# Reviewing an antibody Fv against a Ferrovibrio copper-binding protein

## The starting design

The starting design is an antibody Fv modelled against a copper-binding protein from Ferrovibrio sp.

Target sequence: MKKLILATALFLALGGTGLDAFAQMMGKGEGEIRKVDKEASKITIKHGPIEGMDMPGMTMVFQVRDPGLLDKAKVGETVNFTVTKDSGAMVVTSVEPKK

Starting design: VH: EVKLLESGGGLVQPGGSQKLSCAASGFTFSEYDMSWVRQAPGKGLEWIGEINVSGSKTNYTPSLKDKFIISRDNAKNTLYLQMSKVRSEDTALYYCARELVDELDYWGQGTTLTVSS VL: DIVMTQAAFSNPVTLGTSASISCRSSKSLVNYDGQTQLYWYLQKPGQSPQLLIYQLSNRASGVPDRFSSSGSGTDFTLRISRVEAEDVGVYYCAQAFGLLITFGGGTKLEIK

Binder residues are marked HC for the heavy chain or LC for the light chain, and numbering runs sequentially along each chain.

The HC loops face charged target strands carrying E32, R34 and K46, with HC D33, E50 and E99 forming salt bridges to target K46. The LC loops cover the target's methionine-rich stretch from M55 to V61. All structures and outcomes here are computed predictions, not laboratory measurements.

## CDR-H2 and CDR-L3

Trial 1 applies HC E50W and LC L99P, and predicted binding weakens sharply. HC E50 pairs with target K46, whereas tryptophan can only lie against it. LC L99 rests on target K46, G57 and M58, while proline just grazes G57. Losing either the charge pair or the leucine's reach could explain the drop.

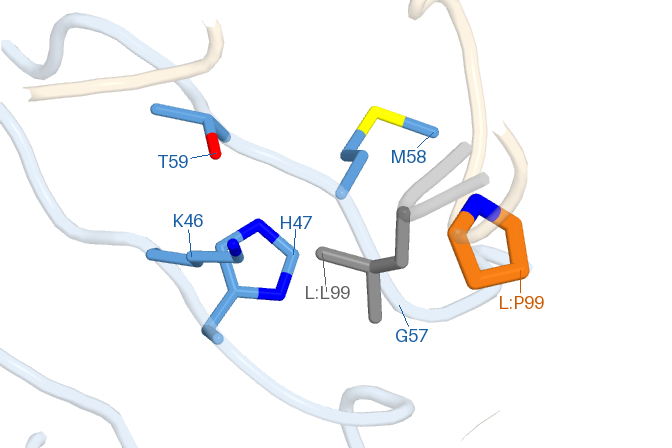
LC L99P beside target K46, H47 and G57 to T59, with the old side chain gray, the new one orange and target residues blue. These views use one predicted model apiece and draw its polar contacts as dashes; a bond that most other predictions lack is treated as absent in the text.

Trial 2 brings HC N52G and LC Q35N, and the takeaway is that predicted binding improves. HC position 52 only brushes target E32 before and after, and LC N35 comes just within reach of target V61. These faint contacts do not explain the gain. Both replacements enter the running best.

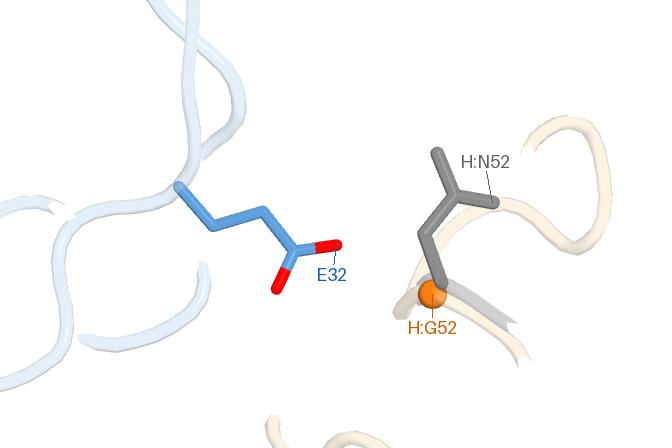
HC N52G near target E32.

Given HC S30Y and V53K in trial 3, the binder is expected to bind far worse. The tyrosine loses the serine's light touch on target G76. The lysine forms a salt bridge with target E32, but the valine's backbone hydrogen bond to that residue disappears, and the new positive charge sits near target R34. HC E31 and V101 both lose contacts with R34, so the added bridge may come at the expense of the surrounding fit.

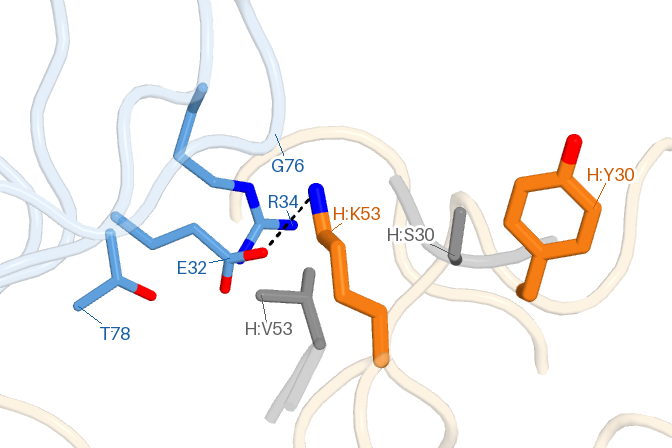
HC V53K and S30Y with target E32, R34, G76 and T78.

When trial 4 applies HC G52S and LC L99H, the modelled binding weakens. Serine skims target E32 as glycine does. Histidine keeps the leucine's packing and adds hydrogen bonds to the backbone of target H47 and M58. Burying a polar ring may cost more than those bonds return, or HC position 52 may favor glycine's flexibility.

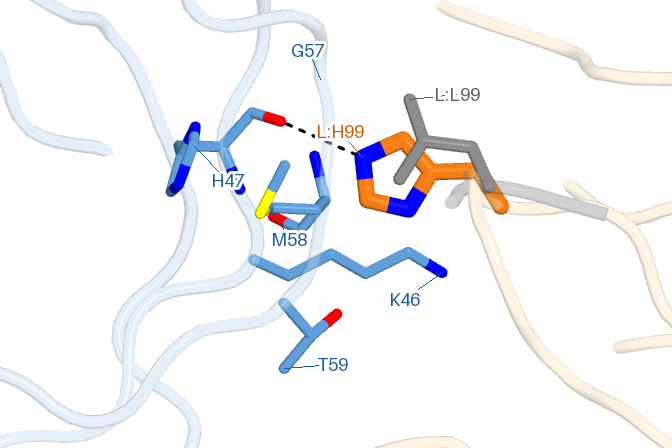
LC L99H with target K46, H47, G57, M58 and T59.

## CDR-H1, CDR-H3 and the light-chain loops

For HC D33R and V101S in trial 5, the prediction is a severe loss of binding. The model no longer places the binder reliably, so the new contacts are unknown. HC D33 pairs with target K46, and HC V101 leans on target R34. Arginine plausibly brings bulk and repulsion to this basic patch, while serine offers less surface for packing.

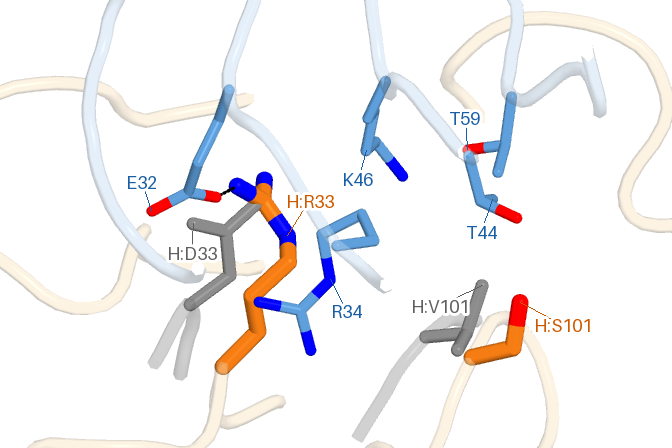
HC D33R and V101S with target E32, R34, T44, K46 and T59.

With HC D33Q and LC N31V, the trial 6 binder is predicted to bind much worse. Glutamine gives up the bridge to target K46, hydrogen-bonds to target E32 and lies against target R34. HC E99 switches from K46 to R34, one of several nearby shifts. Valine meets target M58 but cannot make the asparagine's hydrogen bond to the target T59 backbone. Either replacement could be responsible.

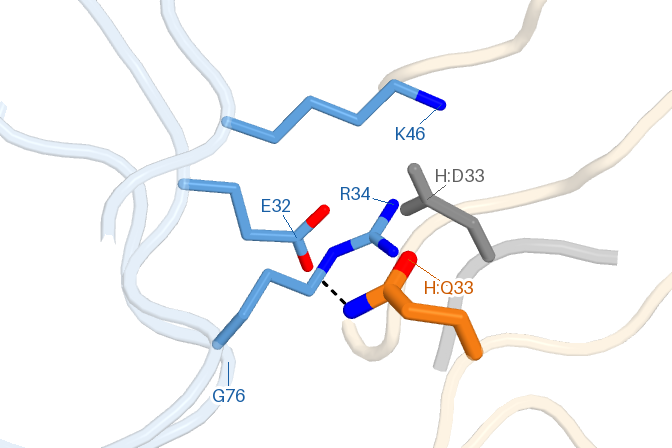
HC D33Q with target E32, R34, K46 and G76.

Trial 7 applies HC L100I and D102A, and the computed binding falls steeply. HC D102 both hydrogen-bonds to target T59 and packs against it, while alanine holds no lasting contact. HC I100 gains a backbone hydrogen bond to target R34, but HC V101 stops packing there. The missing aspartate is a likely cause, though the branched isoleucine may also disturb the loop.

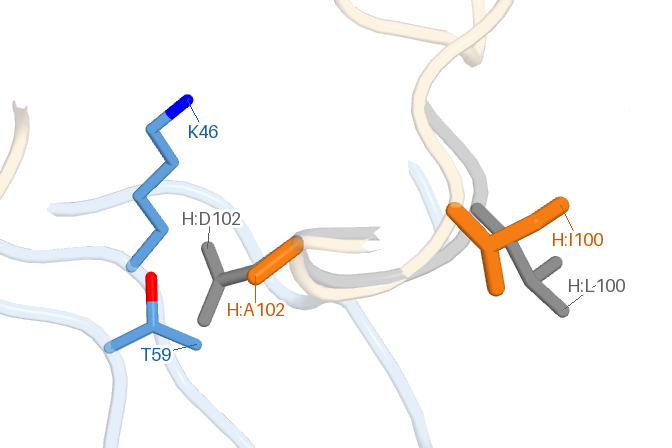
HC D102A and L100I with target K46 and T59.

The takeaway for trial 8, HC E31D and K57R, is that predicted binding holds steady. Aspartate keeps the glutamate's backbone hydrogen bond to target R34 and its packing on target G76. Arginine reaches target E32, where lysine has no stable partner, but also approaches the positive target K46, so attraction and repulsion may cancel. Neither replacement is kept.

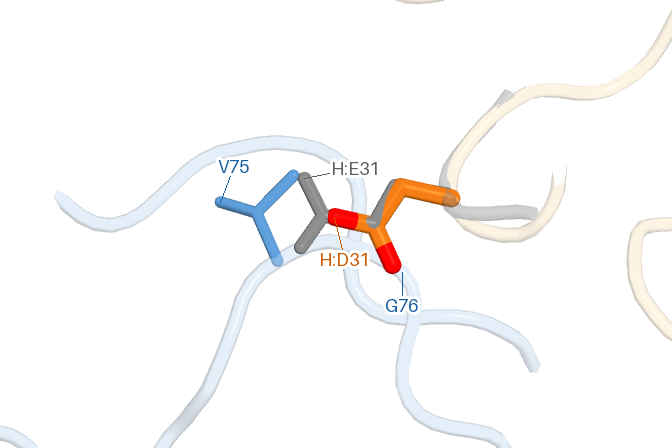
HC E31D near target V75 and G76.

Given LC N31S and D33G in trial 9, the binder is expected to bind far worse. No dependable pose emerges. The original side chains hydrogen-bond to the backbone of target T59 and V61 respectively, and LC D33 also rests on target M60 and V61. Serine may be too short to bond, and glycine has no side chain to offer, which would loosen CDR-L1 from this strand.

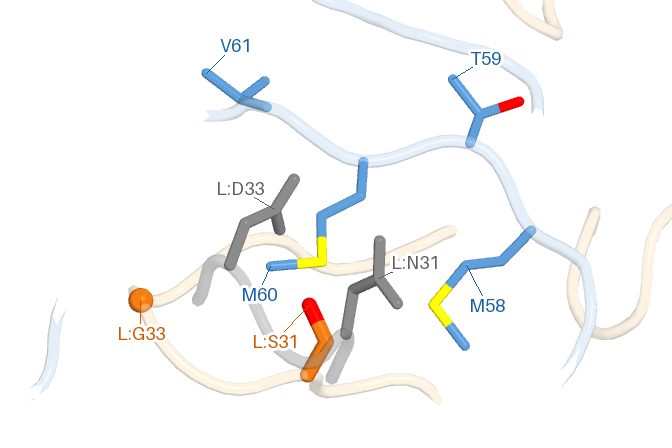
LC D33G and N31S, laid onto the earlier design's pose, with target M58 to V61.

When trial 10 applies HC L100I and LC L99F, predicted binding weakens greatly. Phenylalanine covers the same target residues as leucine, K46, G57 and M58. HC position 100 stays in marginal contact with target R34, and HC V101 again loses its packing there. The contacts explain little of so large a drop, and the aromatic ring's effect cannot be separated from the isoleucine's.

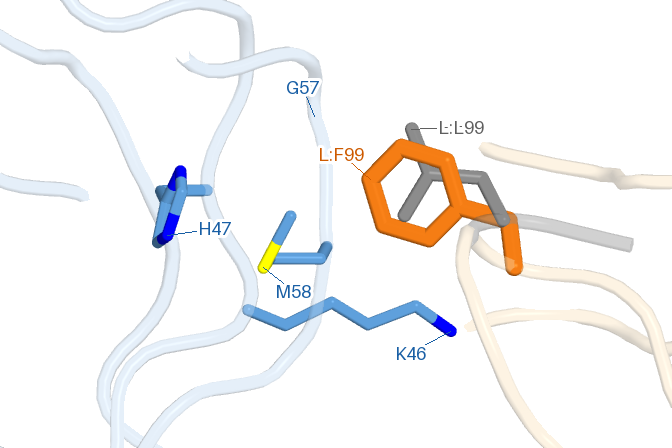
LC L99F with target K46, H47, G57 and M58.

## CDR-H2 and the loops around it

For HC V53A and S54D in trial 11, the prediction is improved binding. Alanine keeps the backbone hydrogen bond to target E32 and shifts its packing from E32 to target G76. HC D54 hydrogen-bonds to target T78, where the serine makes no lasting contact, and HC S56 now bonds to T78 too. HC D102 gains a bridge to target K46, although HC V101 loses its packing on target R34. The smaller side chain may let CDR-H2 settle against the T78 strand. Both replacements join the running best.

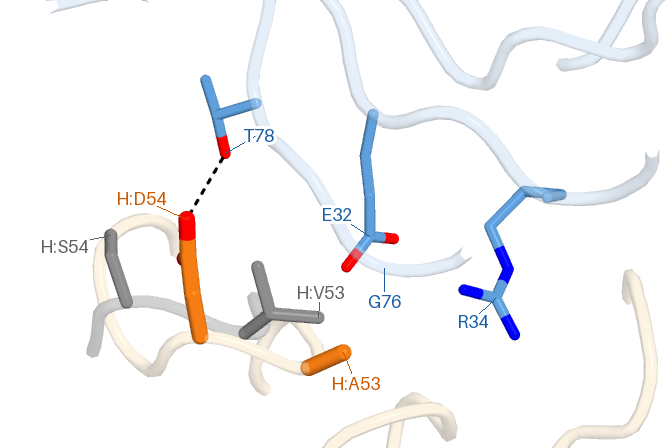
HC V53A and S54D with target E32, R34, G76 and T78.

With HC K57R and LC F97Y, the trial 12 binder is expected to bind about the same. Neither original residue engages the target steadily. Arginine now grazes target E30, H47 and G48, and tyrosine grazes target M58, apparently too lightly to matter. The running best stands.

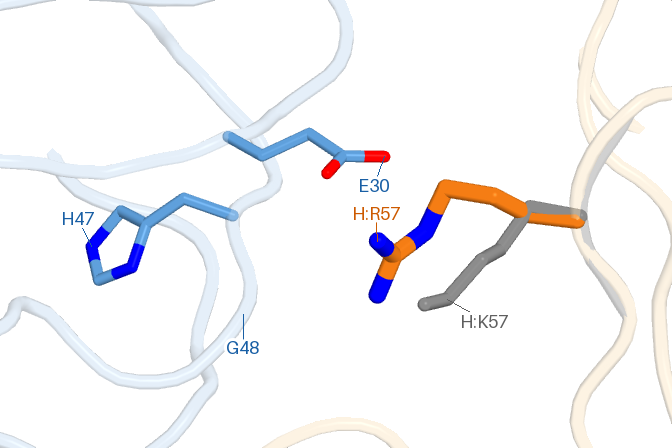
HC K57R near target E30, H47 and G48.

Trial 13 applies HC L100Q and LC N31F, and the modelled binding weakens sharply. Glutamine preserves the backbone hydrogen bond to target R34. Phenylalanine lies against target M58 and T59 but forfeits the asparagine's bond to the T59 backbone. As in trial 6, nonpolar packing seems a poor substitute for that bond, though neither trial changes LC N31 alone.

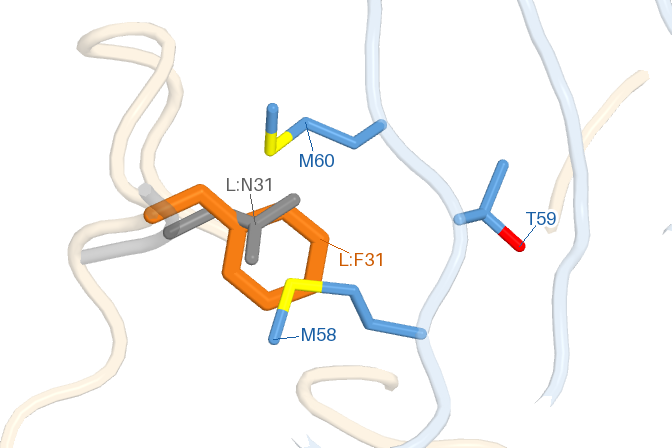
LC N31F with target M58, T59 and M60.

The takeaway for trial 14, HC D33N and LC N35G, is that predicted binding deteriorates. HC D33 now bridges target R34 and K46 while sitting near the acidic target E32. Asparagine removes that repulsion but trades the bridges for hydrogen bonds to E32 and R34. Glycine drops a faint contact with target V61, and LC Y32 gains one with target P56. The exchange at HC position 33 may be unfavorable, or glycine may loosen CDR-L1.

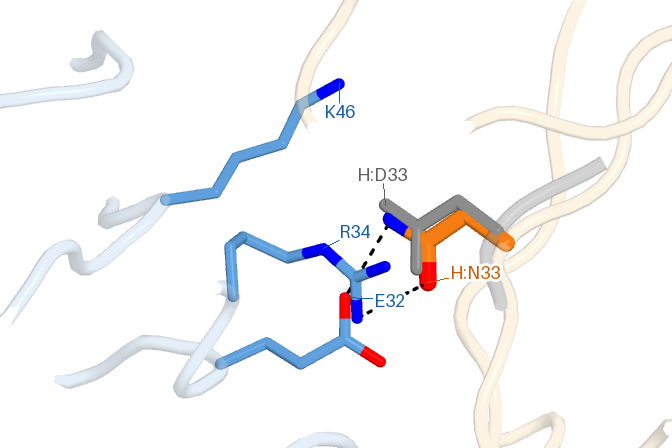
HC D33N with target E32, R34 and K46.

Given HC K57R, HC E99M and LC F97Y in trial 15, the binder is predicted to bind much as before. Arginine pairs with target E32, and tyrosine again brushes target M58. Methionine loses the glutamate's bridge to target K46, only skimming that lysine and target R34. HC E99M is the sole difference from trial 12, so this bridge looks dispensable here, perhaps because other acids still serve K46. None of the replacements is kept.

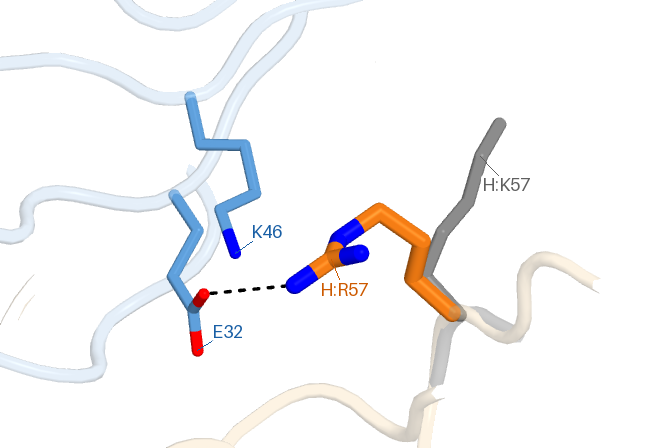
HC K57R with target E32 and K46.

When trial 16 applies HC E31K, D33P and K57R, predicted binding strengthens. HC K31 loses the backbone hydrogen bond to target R34 and lightly touches target V75 and G76. Proline keeps the aspartate's packing on R34, shedding both its salt bridges and its repulsion with target E32. HC E50 and E99 now bridge to R34, with E99 leaving target K46. HC L100 loses its bond to R34, LC L99 leaves target M58, and HC D54 nears E32.

HC R57, unlike the lysine, engages closely: it pairs with target E30, lies on target G31 and T78, and hydrogen-bonds to the K46 backbone. Earlier trials with this arginine show no gain, so the CDR-H1 replacements may help seat it. All three enter the running best.

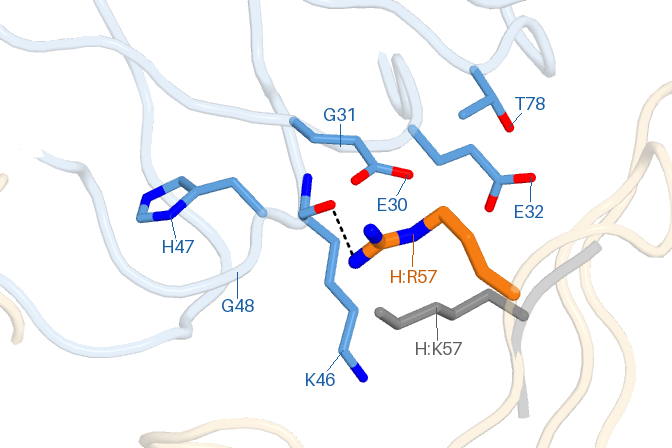
HC K57R with target E30 to E32, K46 to G48 and T78.

For HC S56D and LC G98Y in trial 17, the prediction is little change in binding. Aspartate exchanges the serine's hydrogen bond to target T78 for packing and a bridge to target K98, but sits near the acidic target E30. Tyrosine packs against target P56 and M58, where glycine only skims the surface. HC R57 and LC L99 lose their hydrogen bonds to target K46, so gains and losses may balance. Neither replacement is kept.

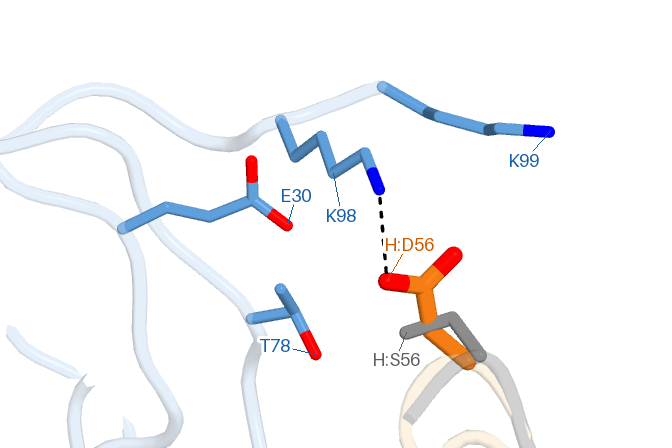
HC S56D with target E30, T78, K98 and K99.

## The resulting interface

The best design overall comes from trial 16 and carries HC E31K, D33P, N52G, V53A, S54D and K57R, with LC Q35N. It is predicted to bind far better than the start, in a confidently modelled pose.

Final design: VH: EVKLLESGGGLVQPGGSQKLSCAASGFTFSKYPMSWVRQAPGKGLEWIGEIGADGSRTNYTPSLKDKFIISRDNAKNTLYLQMSKVRSEDTALYYCARELVDELDYWGQGTTLTVSS VL: DIVMTQAAFSNPVTLGTSASISCRSSKSLVNYDGNTQLYWYLQKPGQSPQLLIYQLSNRASGVPDRFSSSGSGTDFTLRISRVEAEDVGVYYCAQAFGLLITFGGGTKLEIK

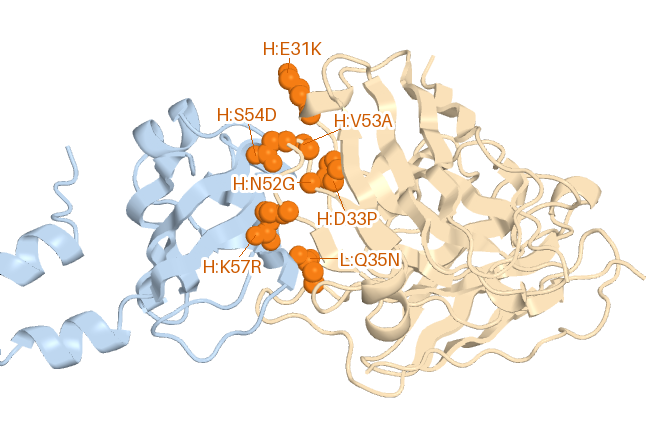
The whole final complex, with the target pale blue, the binder pale orange and side chains that differ from the start as orange spheres.

## What the target wants

The predictions favor acidic side chains facing target R34 and K46. HC E50 and D102 reach both, and D102 also holds target T59. HC E99 contributes but appears more replaceable. HC position 33 need not be acidic, since proline suits the final combination, whereas designs with arginine, glutamine or asparagine there fare worse.

Along target E30 to E32, G76 and T78, the favored CDR-H2 has small residues at HC 52 and 53, hydrogen-bonding side chains at HC 54 and 56, and an arginine at HC 57 whose value seems to depend on its neighbors.

On the methionine-rich stretch, the predictions favor keeping LC N31 and D33 for hydrogen bonds to the target backbone, aromatic LC Y32 against the methionines, and aliphatic LC L99 over target K46 and G57.

Replacements to avoid include those that strip out these CDR-L1 bonds or the acids at HC 50 and 102, put a long positive side chain at HC 33 or 53, or place a ring at LC 99. Changing HC L100 also accompanies large predicted losses. Since every trial combines replacements, these preferences are inferences, best supported where a pattern recurs.